# Designing a minibinder against a YceI-like domain-containing protein

Target, a YceI-like domain-containing protein from Lishizhenia: MKKSFLGLIALSAVLFSCSGESKTEGSAEQKEEVKVENCYYSYDATSTEMNWTAYKFIRKAGVSGTFDVINVNGPEKSADLEAMIQKLTFEIPVNSVNSNEASRDHKIDSLFFGVMNNTAQITGRVLALKEDGTADLEVTMNEVTQTVNGKYTLNGETFTFDAEIDVFNWDGQDAINSLNEACKDLHTDVVNGDTESKLWPDVTLSFSTVFKKDCE

Starting binder: GFPPYFNNPGFRGYVEFFRRSFQRDGIYRQLQELYIRKKEAEAAGESPDSPQALADRELARRLIEEYKAFPEEDDEDLFAIDDDQEALLRALQ

The two are predicted to dock like this:
Amino acid sequence: MKKSFLGLIALSAVLFSCSGESKTEGSAEQKEEVKVENCYYSYDATSTEMNWTAYKFIRKAGVSGTFDVINVNGPEKSADLEAMIQKLTFEIPVNSVNSNEASRDHKIDSLFFGVMNNTAQITGRVLALKEDGTADLEVTMNEVTQTVNGKYTLNGETFTFDAEIDVFNWDGQDAINSLNEACKDLHTDVVNGDTESKLWPDVTLSFSTVFKKDCE
Amino acid sequence: GFPPYFNNPGFRGYVEFFRRSFQRDGIYRQLQELYIRKKEAEAAGESPDSPQALADRELARRLIEEYKAFPEEDDEDLFAIDDDQEALLRALQ
Repeated sequence: MKKSFLGLIALSAVLFSCSGESKTEGSAEQKEEVKVENCYYSYDATSTEMNWTAYKFIRKAGVSGTFDVINVNGPEKSADLEAMIQKLTFEIPVNSVNSNEASRDHKIDSLFFGVMNNTAQITGRVLALKEDGTADLEVTMNEVTQTVNGKYTLNGETFTFDAEIDVFNWDGQDAINSLNEACKDLHTDVVNGDTESKLWPDVTLSFSTVFKKDCE
Repeated sequence: GFPPYFNNPGFRGYVEFFRRSFQRDGIYRQLQELYIRKKEAEAAGESPDSPQALADRELARRLIEEYKAFPEEDDEDLFAIDDDQEALLRALQ
């Protein structure tokens, strides 16, 4: 797009009649150095928030929560924030699920994730931040790996990602059936006249974090 | 094998908490049955002051009290009643 930034640097760098090769004559340095801020970005776990919304009842009523532990790995620091984000991996211990009701959390851990294959953790990585404003993430649970496409924003140091998933894409029918059978009464909206329980495979995901920025 | 931490309160607390969670679900089922019975009686035109209706109302009151107190020793966030559960409780009162 614009060369204004590069033009400024070039103009500043040229103002010296003595280029590059400064002698050791430090006290009389008339050479003006162009100061360019070097900014490096790093992941900050303390700013990370992730929210999920699952759906119960025939009317598809939302139930929201988070995970108390989200481990993100990647470069310790980078001058290129977008490139850094595209190298991130994550692990989410499923026993850290938190819906603000411990009875539900234990059932989700044991009866939903616990019947999935090898799913003590949900794992994944960022594949791409794309020009159309979407991002691709790779997500593994139940020994199935799928690409999740969602909308992202990157405003300064603030990254957000929003997506919708279908647990059936990870072969999660048994997990849905297990949790719904155990919660049959809780998933039947008798006040609205329902006689059947329902737990939907759709999950809405929301993720945000604020990277640290350090400039010298 | 069996580690020295088998007496770990966290392990025993987890199993007991899970068992109590299912006991609480049993109370919720009873409240649902009382609600269904109430609606059936209303549709049949039965008196809200019949002996059965009065007994059902008293049972609902006791079960609601028990459901809200369960489990007795945990933090507020661990035993939150969501809006849909609260709607059932209100409909019985």

None of these binders was made or tested, so all structures and effects on binding are computed predictions.

## The periphery and the target helix around H106

Design 1. The starting binder is the first template, the best design so far on which changes are made. Its E40 and Q93 have no stable target contact, and D77 only grazes target N100, E101 and A102. What does E40A/D77G/Q93E do?

Prediction: Predicted affinity holds steady. A40 and E93 find no partner, G77 grazes target A102, and binder F18 and F22 lose some packing. The replaced side chains probably contribute little.

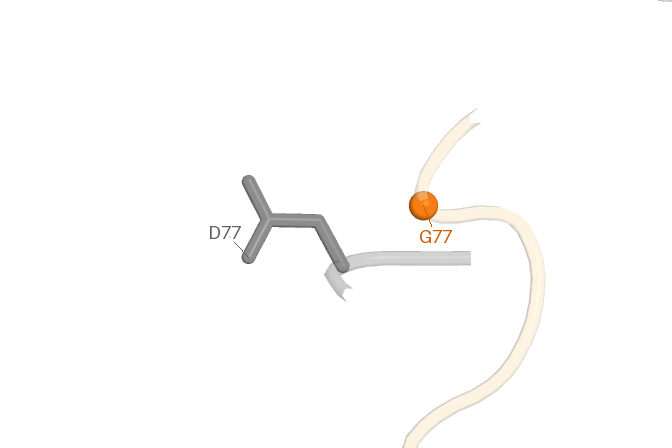
D77G, with the old binder laid onto the new pose, shows the old side chain in gray and the new in orange; target residues, blue in other close-ups, are too distant to draw. Dashes in these pictures mark polar contacts in a single prediction; the text follows the consensus of the predictions, so the two can differ.

Design 2. Binder S21 hydrogen-bonds to target S103, F22 rests against K107, and loop residue L78 meets A102 through packing and a backbone hydrogen bond. How does S21T/F22R/L78F fare?

Prediction: Binding is expected to stay much the same. T21 only brushes the target and R22 loses contact, while F78 still packs against target A102 and bonds to S103 through its backbone. Gains in the loop may offset losses along helix 1.

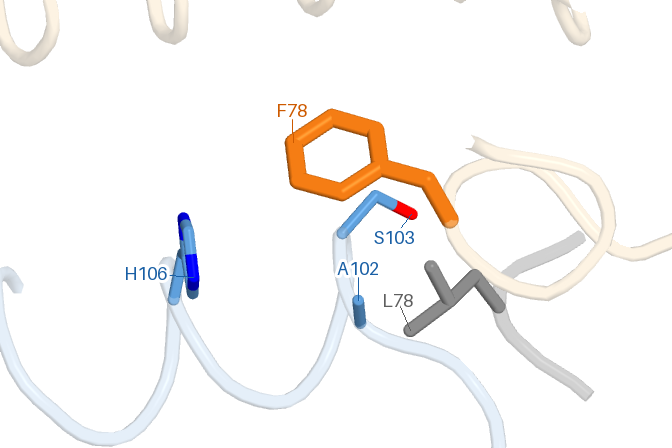
L78F is shown with target A102, S103 and H106.

Design 3. In helix 1, binder Y14 lies against target H106 and hydrogen-bonds to S110. What follows from Y14Q?

Prediction: Predicted affinity hardly moves. Q14 keeps neither contact, which suggests that the tyrosine is dispensable.

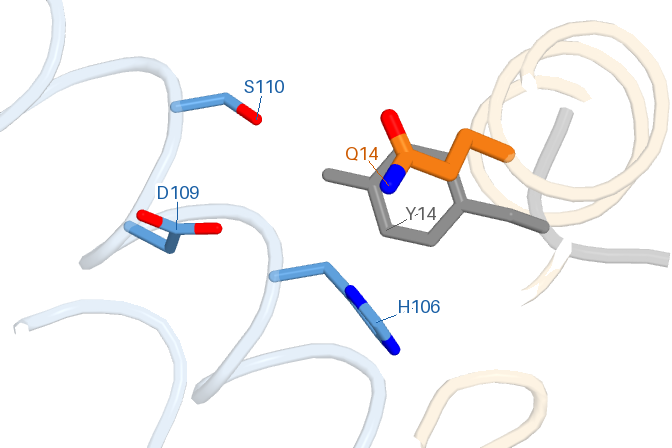
Y14Q appears beside target H106, D109 and S110.

Design 4. Along helix 1, F17 covers target A102, S103 and H106, F18 covers H106, K107 and L111, and R29 forms a salt bridge with D185. What is the effect of F17S/F18H/R29N?

Prediction: Predicted affinity falls sharply. S17 merely grazes target H106, H18 packs only against K107, and N29 touches D185 without the charge pairing. Lost hydrophobic burial and the lost salt bridge are both plausible causes, and their shares cannot be separated.

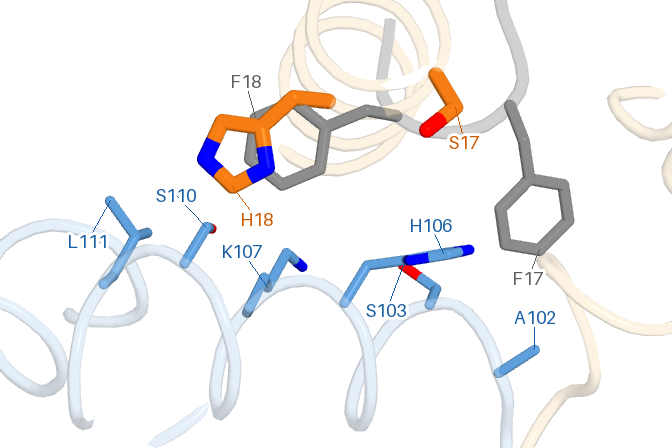
F17S and F18H are shown with target A102, S103, H106, K107, S110 and L111.

## Binder helices 1 and 3

Design 5. In helix 3, binder D84 forms salt bridges with target K56 and R59 and packs against K56 and F57. What happens with D84Y?

Prediction: The change is predicted to diminish binding. Y84 lies against target K56, F57 and A61 and hydrogen-bonds to the G62 backbone, while binder F18 loses target L111. The ring's contacts apparently cannot replace a compact polar group beside this positive patch.

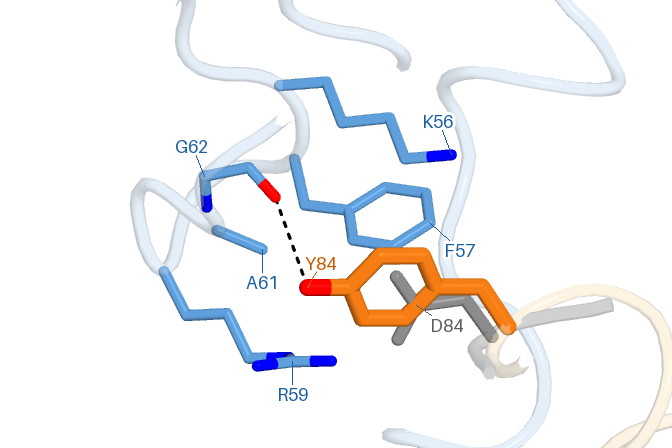
D84Y is drawn with target K56, F57, R59, A61 and G62.

Design 6. In helix 1, S21 bonds to target S103, D25 pairs with K107, and Q32 bonds to the D185 and T188 backbones while touching V190. How does S21F/D25Q/Q32K compare with the template?

Prediction: Predicted affinity falls. F21 packs against target K107 and L186, Q25 bonds to the A182 backbone, and K32 gains a salt bridge with D185 but gives up T188. The salt bridges from binder position 25 to target K107 and from binder R24 to target E101 disappear. These losses may outweigh the gains, though no single change can be blamed.

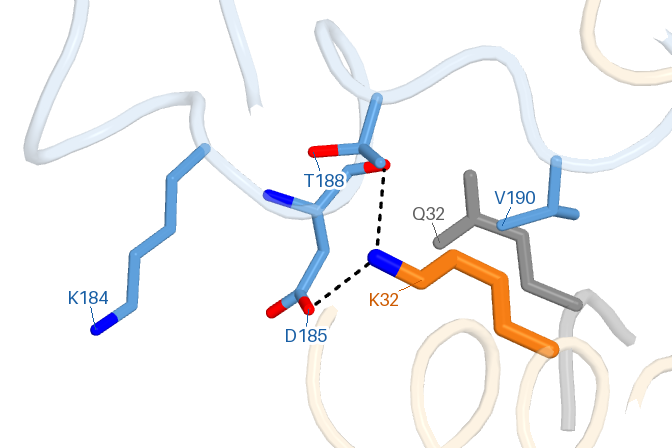
Q32K is shown with target K184, D185, T188 and V190.

Design 7. Binder F17 sits against target A102, S103 and H106. What does F17L do?

Prediction: It is predicted to boost binding, and this design becomes the template. L17 keeps target A102 and H106 but no longer packs against S103. No new contact explains the gain; a smaller hydrophobic side chain may simply fit more easily.

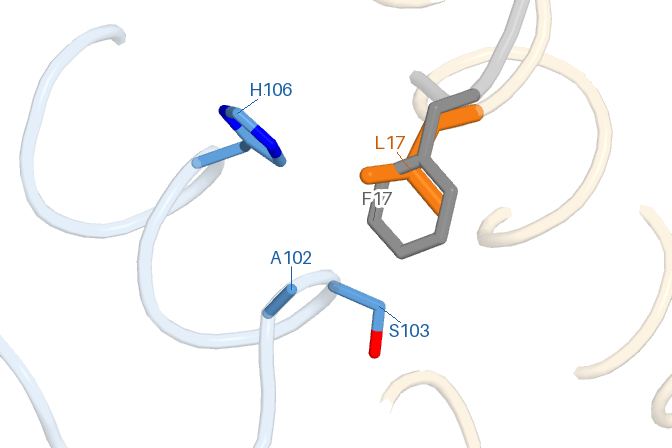
F17L appears with target A102, S103 and H106.

Design 8. Binder L88, in helix 3, rests on target V191. What comes of L88M?

Prediction: Predicted affinity falls. M88 touches target V190 instead, so branched leucine may match this valine-bearing loop better than the more flexible methionine.

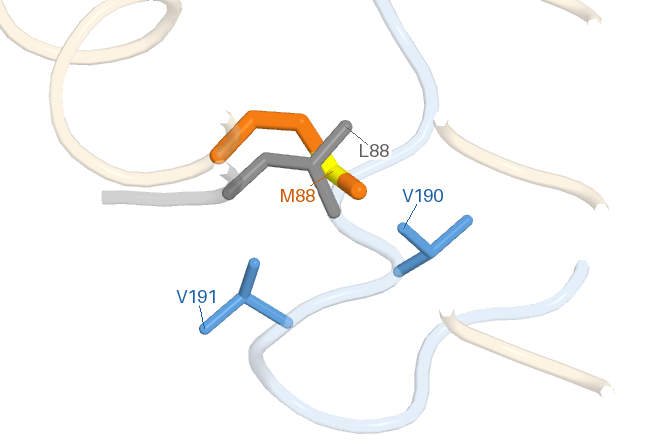
L88M is drawn beside target V190 and V191.

Design 9. Binder D84 pairs with target K56 and R59 and touches F57. How does D84N fare?

Prediction: Expected binding is essentially unchanged, and the template keeps D84. N84 loses the salt bridges but stays against target F57 and hydrogen-bonds to R59. A polar group of similar size seems sufficient, even without a charge.

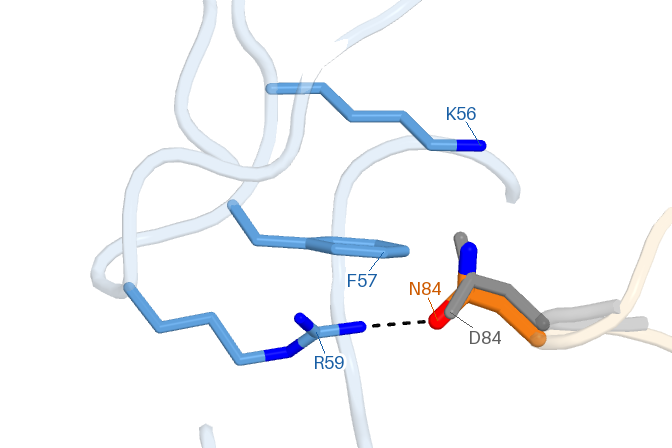
D84N is shown with target K56, F57 and R59.

Design 10. In helix 1, binder Y28 leans on target L186. What is the effect of Y28L?

Prediction: Leucine is predicted to diminish binding. L28 touches target D185 and L186, and binder F18 gains target S110, so the contacts do not explain the drop. The broader ring may cover this surface better.

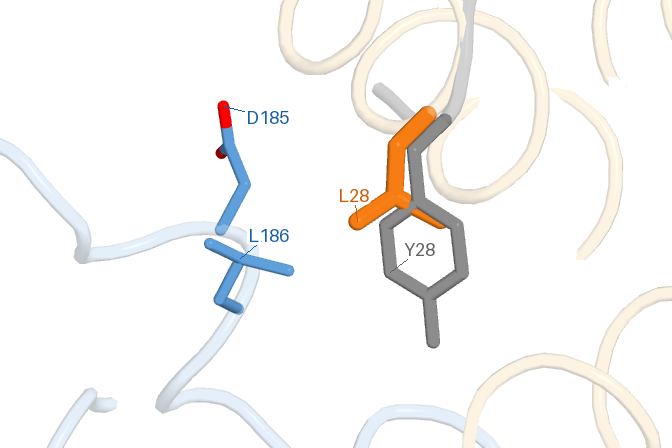
Y28L appears beside target D185 and L186.

Design 11. Binder D84 still lies against target F57, paired with K56 and R59. What happens with D84F?

Prediction: Predicted affinity falls steeply, and no reliable bound arrangement emerges. Phenylalanine's side chain can form neither the salt bridges of aspartate nor the hydrogen bonds of asparagine or tyrosine, which may explain the size of the loss.

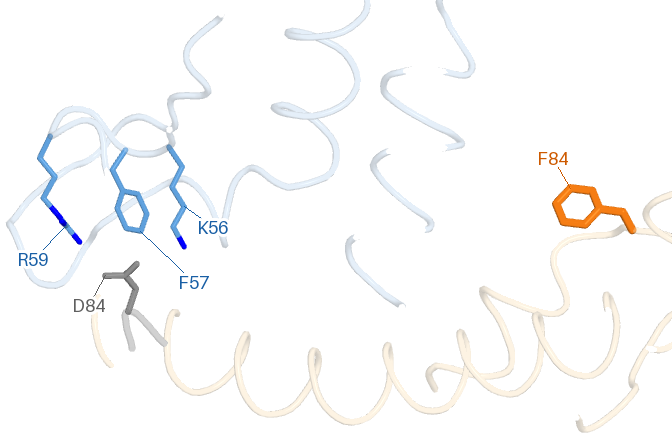
D84F is laid onto the earlier design's pose with target K56, F57 and R59.

## The binder loop and helix facing target A102 to K107

Design 12. Binder I36, in helix 1, grazes target V190, and D77 grazes N100, E101 and A102. Binder L78 packs against target A102 and, in this template, bonds to S103 through its backbone. What does I36V/D77E/L78Y do?

Prediction: Predicted affinity rises, and all three changes join F17L in the template. V36 packs against target V190, while E77 only brushes A102. Y78 keeps the leucine's contacts, adds packing with target S103 and H106, and hydrogen-bonds to H106. Elsewhere, binder F2 gains target N95 and F18 gains S110, while binder Y14, L17 and F79 lose contacts with target S110, H106 and S103, respectively. Tyrosine's ring and hydroxyl offer a plausible explanation, but no design isolates them.

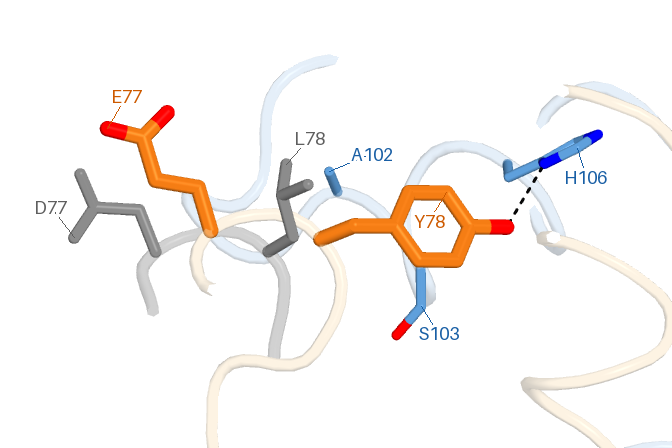
L78Y and D77E are shown with target A102, S103 and H106.

Design 13. Binder S21 now makes only glancing contact with target S103 and K107. What follows from S21F alone?

Prediction: The change is predicted to diminish binding. F21 presses against target S103, H106 and K107, but binder Y78, F22 and F2 lose their packing with target S103, K107 and N95, respectively. The large ring probably crowds its neighbours.

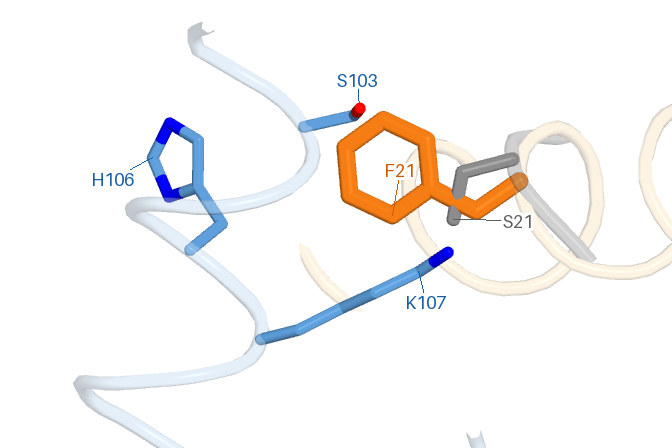
S21F is drawn with target S103, H106 and K107.

Design 14. Binder Y14 now rests only on target H106. How does Y14N fare?

Prediction: Predicted affinity stays about level, so Y14 remains. N14 just brushes target H106, and the binder shifts: F11 reaches target A102, R12 bonds to the N95 and V97 backbones, and F2 leaves N95. As with Y14Q, the ring seems unnecessary, though here the new contacts may compensate.

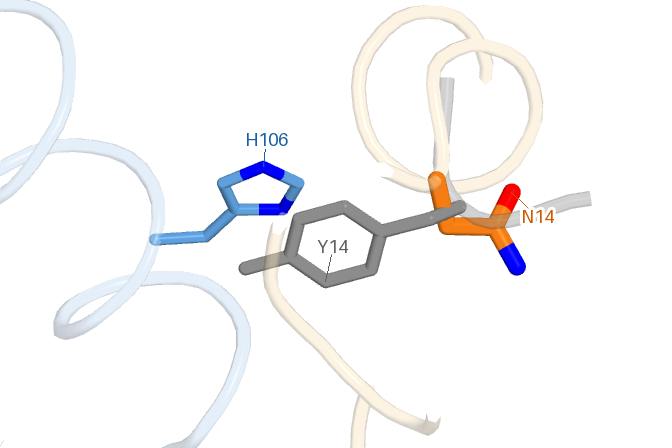
Y14N appears beside target H106.

Design 15. Binder D25 forms a salt bridge with target K107. What is the effect of D25A?

Prediction: It is predicted to diminish binding greatly, and the binder can no longer be placed with confidence. Alanine cannot pair with lysine, so the salt bridge likely anchors helix 1. Design 6 also loses it but suffers less, perhaps because Q25 and the accompanying changes make other contacts.

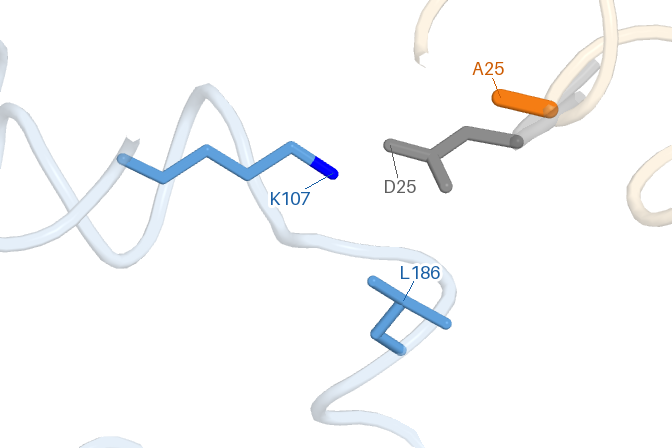
D25A is laid onto the earlier design's pose with target K107 and L186.

## The surface near target E101 and L186

Design 16. Binder loop residue F6 has no lasting target contact, R24 grazes target S103, and Q85 in helix 3 packs against target L186. What comes of F6M/R24Y/Q85E?

Prediction: Predicted affinity falls. M6 and Y24 make no stable contact, and E85 leaves target L186 and sits near the likewise negative E101. Binder F2 also loses target N95, and Y28 loses D185. Charge repulsion is a likely contributor, although the changes are not tried separately.

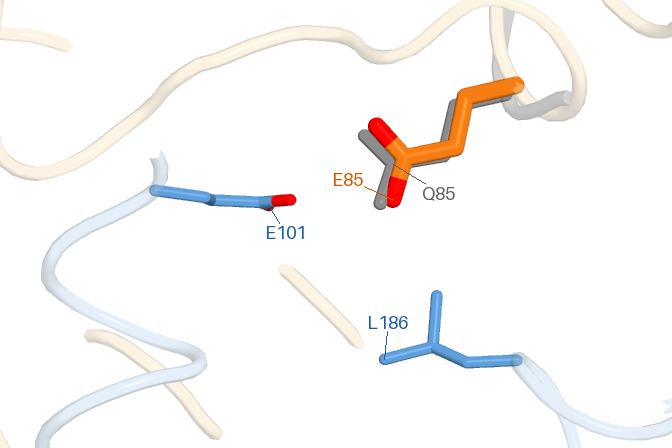
Q85E is shown with target E101 and L186.

## What this target wants from a binder

The best overall is design 12, which carries F17L/I36V/D77E/L78Y. Its predicted affinity is far above that of the starting binder, and its interface is modelled with confidence.

Final binder: GFPPYFNNPGFRGYVELFRRSFQRDGIYRQLQELYVRKKEAEAAGESPDSPQALADRELARRLIEEYKAFPEEDDEEYFAIDDDQEALLRALQ

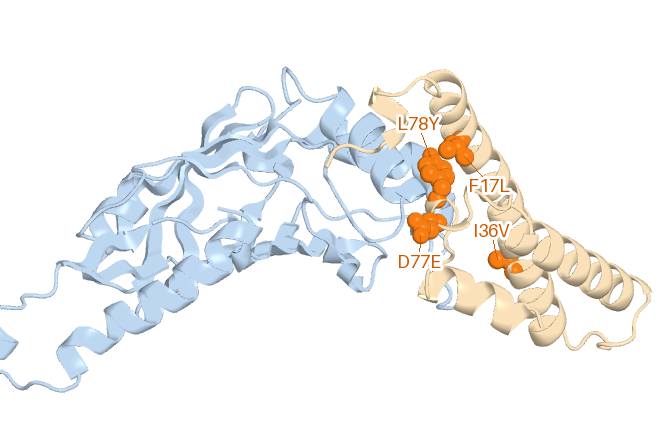
The whole final complex shows the target in pale blue and the binder in pale orange, with side chains that differ from the start as orange spheres.

The predictions favor an acidic side chain at binder position 25, facing target K107, and a compact polar one, aspartate or asparagine, at 84 beside target K56, F57 and R59. Binder R29 also pairs with target D185, D82 pairs with K56 and R104, and Q32 bonds to the D185 and T188 backbones, though none of these is probed alone.

For packing, they favor leucine over phenylalanine at binder position 17, tyrosine over leucine at 28, and leucine over methionine at 88. In the best model, binder F18, F22 and Y78 lay aromatic rings along the target helix from A102 to L111, while binder Y35 and V36 meet the target loop around V190. Binder position 14 tolerates smaller polar residues.

The predictions argue against aromatic rings at binder positions 84 and 21 and against alanine at 25. With less certainty, since the changes come in groups, they also discourage making 17 and 18 polar while removing R29, or placing a negative charge at 85 near target E101.